# Fitting a helical minibinder to a phage head-tail adapter protein

How do you cover a greasy patch of protein when charged groups sit right beside it? That is the problem posed by this site on the phage head-tail adapter protein. Its loops and strands mix aromatic rings and leucines with glutamates and an arginine, and a binder that pushes water aside must reckon with all of them.

Here is the target sequence, which may be one domain of the protein: MWNHEITLIAKKITGKDKLKQNITEEVKTVLLCRKKSITRSEFYQANQSGIRPSLVVDIRNFEYDNQELAEFEGERYRILKTYPVDLETLELTMTEKLS

And here is our starting minibinder, 88 residues long: SNLGPAERKARNEARLAIIFPKMKPFFLAFVKEHNFSAKDRHEIYDLMAEIAERIVWGKSSSEAQKKLSKYMSKKTMKALLNIIYGVL

Structure prediction before any mutation:
């Protein structure tokens, strides 16, 4: 059931400051999603790699445009991987981004 | 010719598997040119998918095309249909 929202976030360079450092903007796209449970296999694999997934969702394939960040229920996540579940559905596996 | 139900399903699924990846860059380019809400983008995507599925299964897509026409021009609609029919 497509009953949640997730915001995909891309960073865009919009200029430079006085120190020649990039000024970035976040470009946000709000999508509908389905929240999924993290499986035992995914948990075991993550523990071996040291990166623990904390959120898995399905989104509509058409809307994904290589974003690396997301916001879900007020929290920031980094997108670890994408998996095409079927022709119309993309699974995002994410870990909570600490600050 | 006289494909059974399983063979017809497999053929149609293979056709859709070619069509949907081709529709994605079309969709992304189209919505970049416009300022659609998330709700409208979701409806546009659903209508495009319905049109492709109906055409592949030999069903009428005219009502879905009519609904989609409120979002896109006749030229844009023709380009979408060319993508779908080009795979059949």
């Amino acid at each position: 059931m497509w009953n949640h929202e997730i915001t995909l976030i891309a960073k865009k360079i919009t200029g430079k400051d006085k120190l020649k450092q990039n000024i970035t903007e976040e470009v946000k796209t709000v999508l509908l999603c389905r929240k999924k449970s993290i499986t035992r296999s995914e948990f075991y694999q993550a523990n071996q790699s040291g990166i623990r997934p904390s959120l898995v969702v399905d989104i509509r394939n058409f809307e994904y445009d290589n974003q690396e960040l997301a916001e879900f229920e007020g929290e920031r996540y980094r997108i670890l991987k994408t998996y095409p579940v079927d022709l119309e559905t993309l699974e995002l596996t994410m870990t909570e981004k600490l600050s | 010719s006289n494909l059974g139900p399983a063979e017809r399903k497999a053929r149609n699924e293979a056709r859709l598997a070619i069509i949907f990846p081709k529709m994605k860059p079309f969709f992304l380019a189209f919505v970049k040119e416009h300022n659609f809400s998330a709700k409208d983008r979701h409806e546009i995507y659903d209508l495009m998918a319905e049109i492709a599925e109906r055409i592949v299964w030999g069903k009428s897509s005219s009502e879905a095309q009519k609904k989609l026409s409120k979002y896109m021009s006749k030229k844009t609609m023709k380009a979408l249909l060319n993508i779908i029919y080009g795979v059949l």

All the structures and outcomes that follow are model predictions, untested by experiment.

At the start, binder helix 1 lays F20 against target L87 and E88, and gathers M23, K24 and F27 around target F62. From helix 2, R41 pairs with target E63, while H42, Y45 and D46 surround target R60. Each mutant is built from the best design so far, the incumbent, and compared with it.

## The binder's helices along the target loops

We begin with L16F, in helix 1, and predicted binding is about the same. The leucine only grazes target L87, and the larger phenylalanine does no more. Binder K24 picks up some packing against target N61, but the starting design remains the incumbent.

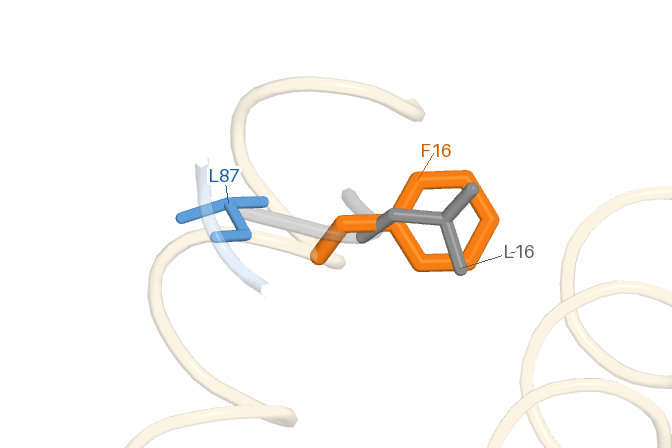
Binder edit L16F is shown beside target L87, with the old side chain gray, the new one orange and the target blue. Dashes in these pictures mark polar contacts in a single prediction; the text counts only contacts that most of the models share.

Next come R41Y and M48V, both in helix 2, and the pair is disfavored by the calculation. R41 has a salt bridge to target E63 and a hydrogen bond to the backbone of target V30, whereas M48 hardly reaches target F62. Losing the arginine's charge is a plausible cause, but the mutant cannot be placed reliably and the edits are not separated.

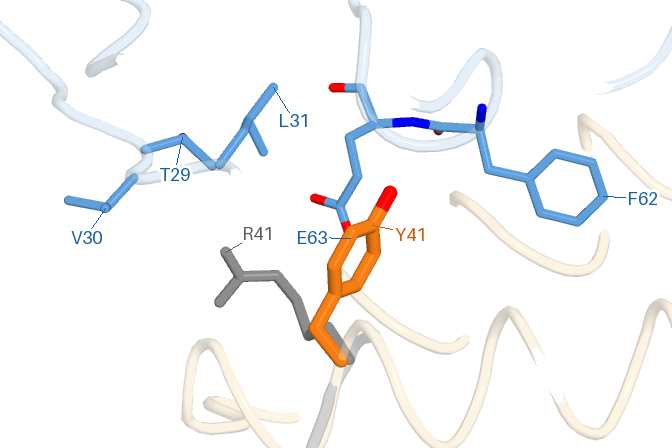
R41Y is overlaid on the earlier design's pose, near target V30, F62 and E63.

The mutant carrying K24W and A38W, one edit in each helix, is predicted to bind worse. In the incumbent, K24 lies against target F62 and hydrogen-bonds to the backbone of target N61 and Y64, while A38 brushes target V30. The tryptophans may be too bulky, though we have no dependable pose to check.

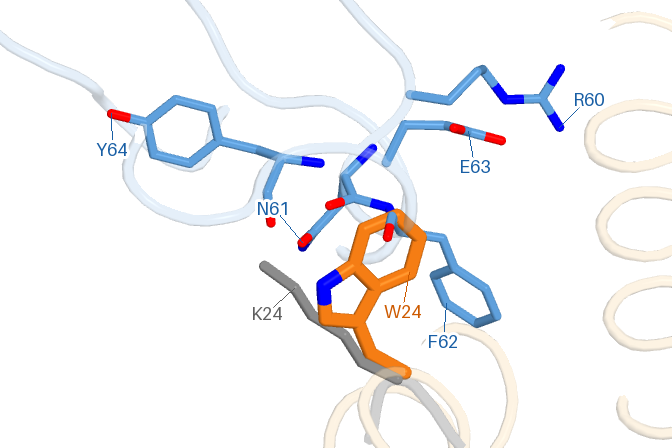
K24W is overlaid on the earlier design's pose, beside target N61, F62 and Y64.

At the same positions, K24R with A38G is expected to reduce affinity. Again the model settles on no clear arrangement. Arginine keeps the charge but changes the geometry of the group that meets the target backbone, and glycine tends to loosen a helix. Either could contribute.

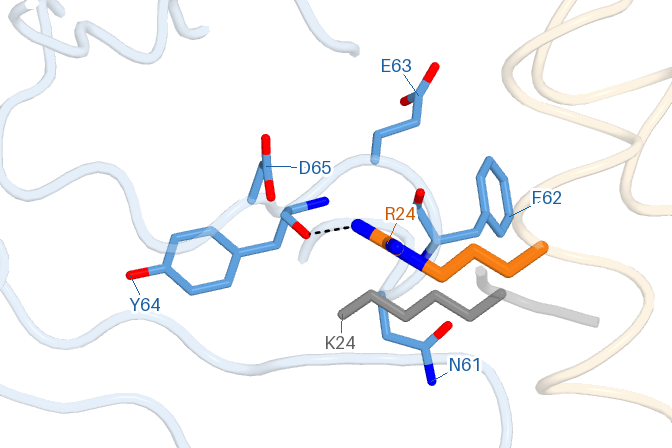
K24R is shown with target residues N61 through D65.

## Around target R60, L87 and E88

Now take D46Q with E53K, in helix 2. Predicted binding is much stronger, and this mutant becomes the incumbent. Position 46 gives up its salt bridge to target R60 for a glancing contact. Position 53, previously without a steady partner, forms a salt bridge to target E88. Elsewhere, binder A38 settles against target V30, and binder H42 loses its hydrogen bond to target R60.

Notice that the binder has shed two negative charges and gained a positive one. That probably suits a site bearing several acidic residues, although we cannot divide the credit between the edits.

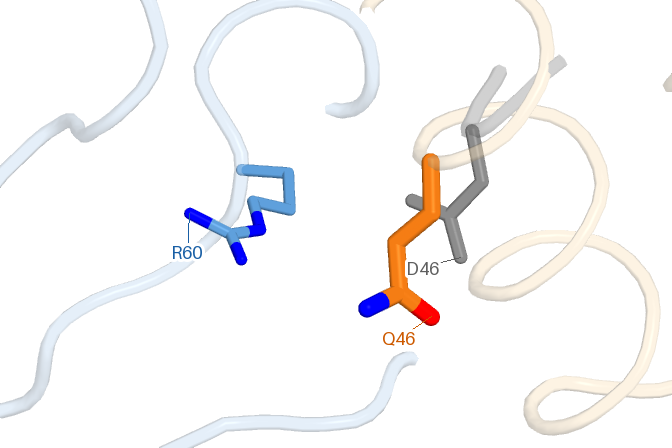
D46Q is shown next to target R60.

On this background we revisit L16F, which is favored by the calculation and carried forward. Where leucine skims target L87, the ring now rests against it. Binder Q46 gains a hydrogen bond to target R60, and binder Y45 to the backbone of target N61. Meanwhile binder K24 loses its bonds to the target backbone, and binder L28 leaves target D65. The same edit can evidently fare differently once its surroundings change.

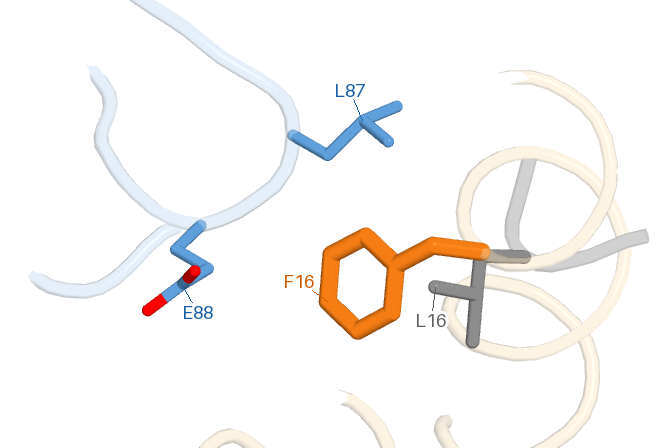
L16F is shown with target L87 and E88.

Combining M23L in helix 1 with H42F in helix 2 is expected to enhance affinity, so both edits join the incumbent. L23 nestles against target F62, which the methionine by now scarcely meets. F42 touches target W2, L32 and R60 just as histidine does, but a less polar ring may suit those neighbors better. Binder L28 gains contact with target E63, while binder A49 leaves target E88 and binder Y45 loses its bond to the target N61 backbone. Neither edit is tested alone.

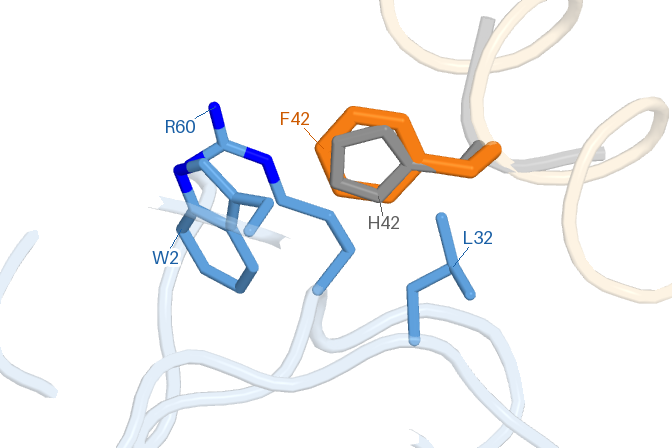
H42F is shown among target W2, L32 and R60.

## Target F62 and the neighboring W2 patch

With F16M and K24M in helix 1, predicted binding is much weaker. The incumbent sets F16 against target L87 and K24 against target F62, and the mutant has no trustworthy pose to compare. A rigid ring and a positive charge disappear together, and either loss might matter.

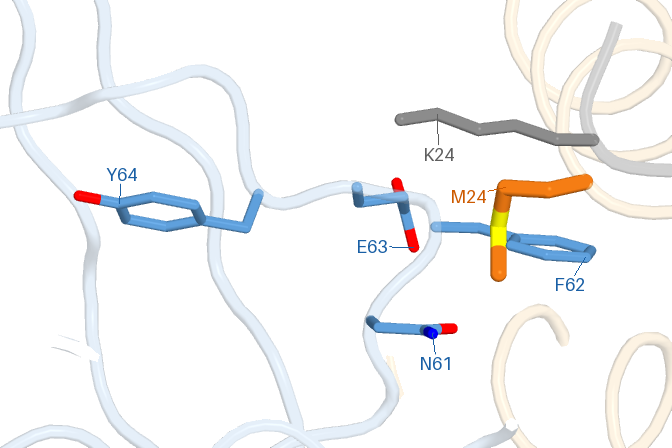
K24M is overlaid on the earlier design's pose, near target residues N61 through Y64.

The single edit F42I is strongly disfavored by the calculation. We cannot say with confidence where this mutant sits, but we can assign the loss to position 42. A shorter, branched side chain presumably cannot replace the flat ring lying against target W2, L32 and R60.

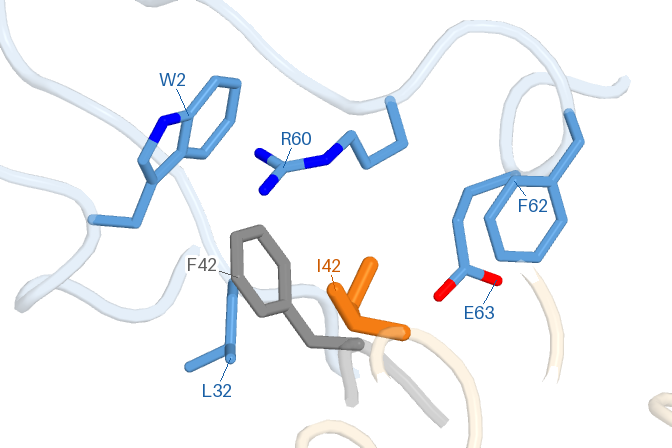
F42I is shown with target W2, L32, R60, F62 and E63.

Pair F27Y in helix 1 with Y45A in helix 2, and the mutant is predicted to bind worse. Y27 keeps its hold on target F62 and E63 and adds a hydrogen bond to the latter. But Y45 spans target R60, F62 and E88, bonding to target N61 and the E88 backbone, and alanine retains only the F62 contact. Binder R41 also loses its bond to target V30. These losses seem to outweigh the gains, which include contacts from binder F20 and K24 to target N61.

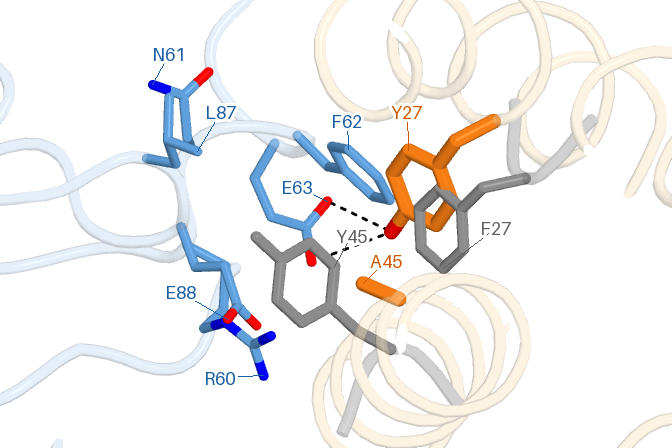
Y45A and F27Y are shown with target R60 through E63, L87 and E88.

F42M, on its own, is expected to reduce affinity sharply. Methionine still meets target W2, L32 and R60, and binder A38 even gains contact with target L32, so the contacts alone do not explain the result. Taken with isoleucine, it suggests that this patch prefers an aromatic face and that being hydrophobic is not enough.

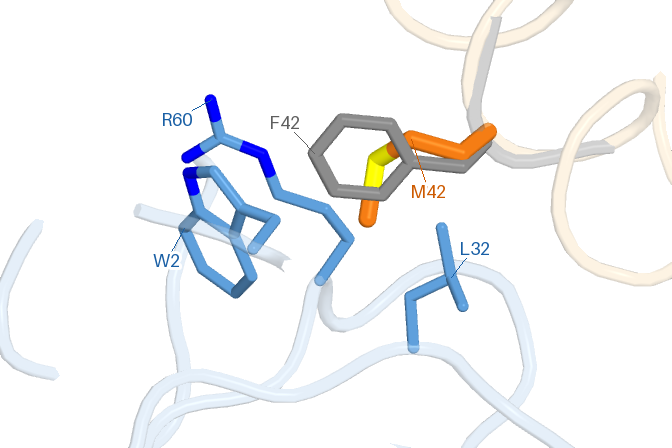
F42M is shown against target W2, L32 and R60.

## Along the target loop from N61 to D65

In helix 1, L28R leaves predicted affinity essentially unchanged. Leucine's contact with target E63 gives way to a salt bridge with target D65 and a hydrogen bond to the backbone of target F62. Those bonds may only repay the cost of taking water away from the arginine. The incumbent keeps its leucine.

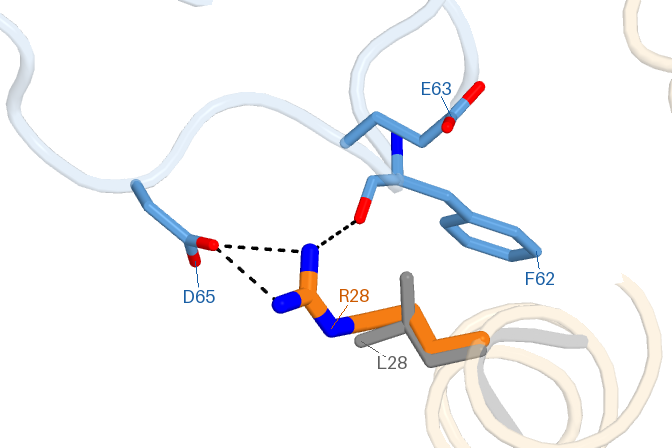
L28R is shown near target F62, E63 and D65.

The mutant with K24I and L28V is predicted to bind far worse. I24 still touches target F62, but V28 loses target E63 and finds no lasting partner. The effect spreads along the binder: F16 leaves target L87, and F20 and L23 leave target F62. Both new side chains branch close to the backbone, which may disturb how helix 1 sits.

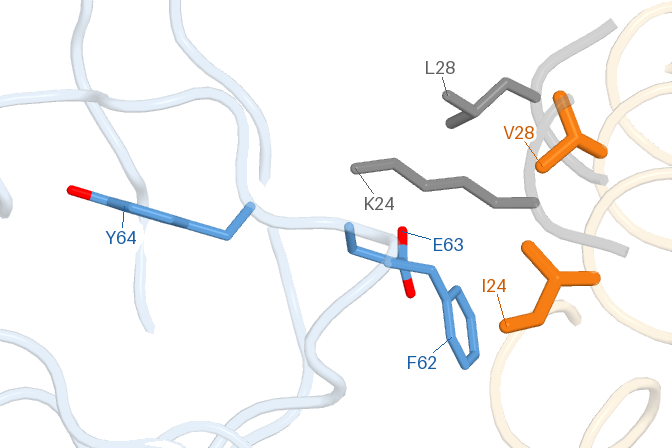
K24I and L28V are shown beside target F62, E63 and Y64.

Putting K24M together with Y45H is heavily disfavored by the calculation. M24 loses steady contact with the target. H45 stays against target R60, F62 and E88, but without the tyrosine's hydrogen bonds. The whole binder shifts, taking F20 and L23 off target F62 and F27 off target E63. That loosening is a likely explanation, whichever edit sets it off.

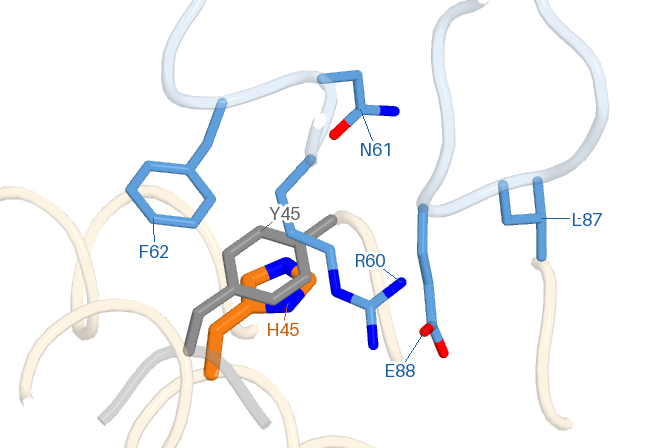
Y45H is shown with target R60, N61, F62, L87 and E88.

## Across the site, from target L87 to E63

For A17I in helix 1 with Q46N in helix 2, the calculation shows no real preference, and the incumbent stays. Isoleucine contacts target L87 as alanine does, and the shorter amide preserves the hydrogen bond to target R60. Each replacement appears to do its predecessor's job.

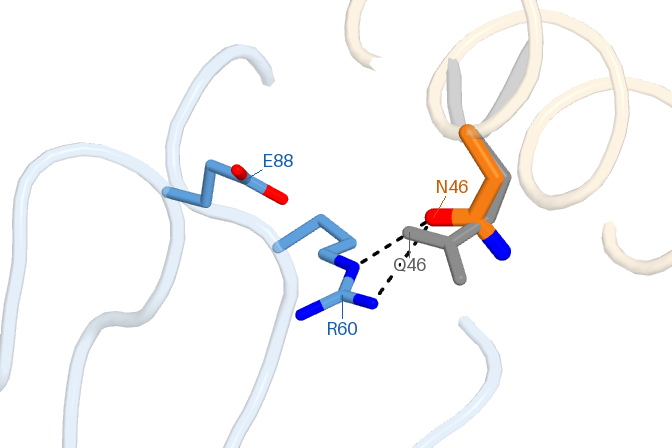
Q46N is shown near target R60 and E88.

When F20V accompanies F42M, predicted binding is far weaker. F20 reaches across target F62, L87 and E88, while valine reaches only L87. M42 keeps the ring's neighbors, and binder Y45 loses its hydrogen bond to target N61. Shrinking position 20 may hurt, but F42M alone already carries a large predicted penalty, so we cannot tell.

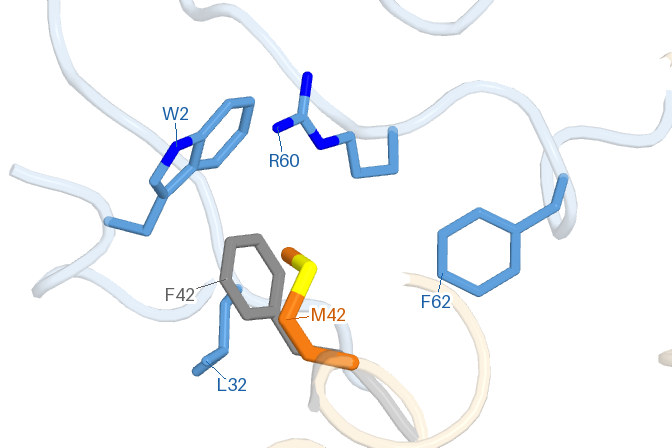
F42M is shown with target W2, L32, R60 and F62.

Now consider F27W with Y45S, which is predicted to bind about as well as the incumbent and is not kept. W27 covers target F62 and E63 and adds a hydrogen bond to E63. S45 gives up target N61 and E88 but retains target F62 and hydrogen-bonds to target R60 through both backbone and side chain.

Elsewhere, binder K24 regains its bonds to the target backbone and binder L28 moves from target E63 to D65, while binder F16 loses target L87 and binder R41 its bond to target V30. The new polar contacts may compensate, so tyrosine is apparently not the only option at 45.

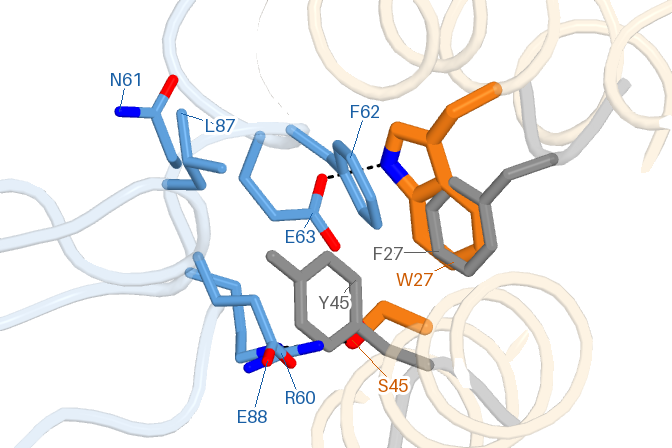
Y45S and F27W are shown with target R60 through E63, L87 and E88.

L28N with Q46Y makes little difference to expected affinity, and the incumbent stands. Position 28 trades contact with target E63 for a hydrogen bond to the backbone of target F62. Y46 loses the glutamine's bond to target R60 and has no stable partner. Either these changes offset each other or neither matters much.

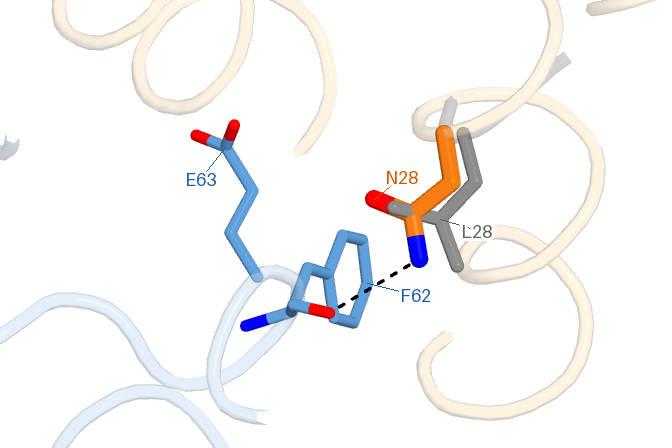
L28N is shown beside target F62 and E63.

## The whole interface

The best design overall carries L16F, M23L, H42F, D46Q and E53K, and is predicted to bind far better than the start, with a confidently modelled interface.

Its sequence is: SNLGPAERKARNEARFAIIFPKLKPFFLAFVKEHNFSAKDRFEIYQLMAEIAKRIVWGKSSSEAQKKLSKYMSKKTMKALLNIIYGVL

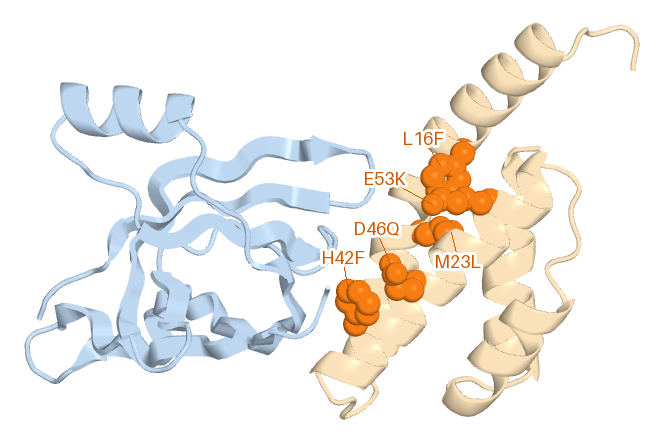
The final complex is shown with the target pale blue, the binder pale orange and the side chains that differ from the start as orange spheres.

So what does this target want? On binder helix 1, the predictions favor a continuous hydrophobic face, with F16 and F20 over target L87 and with F20, L23 and F27 around target F62. They also favor keeping lysine at 24: every mutant replacing it is disfavored, although each carries another edit too.

On helix 2, the clearest predicted preference is phenylalanine at 42, against target W2, L32 and R60. Tyrosine at 45 supplies both packing and hydrogen bonds, though serine is tolerated alongside W27. The favored charge pattern has binder R41 facing target E63, binder K53 facing target E88, and a neutral residue at 46. Binder positions 17 and 28 allow some variety.

The predictions argue against isoleucine or methionine at 42, the acidic pair at 46 and 53, and branching near the backbone at both 24 and 28. They favor a binder that keeps the target's nonpolar patches covered and sets positive charges beside its glutamates.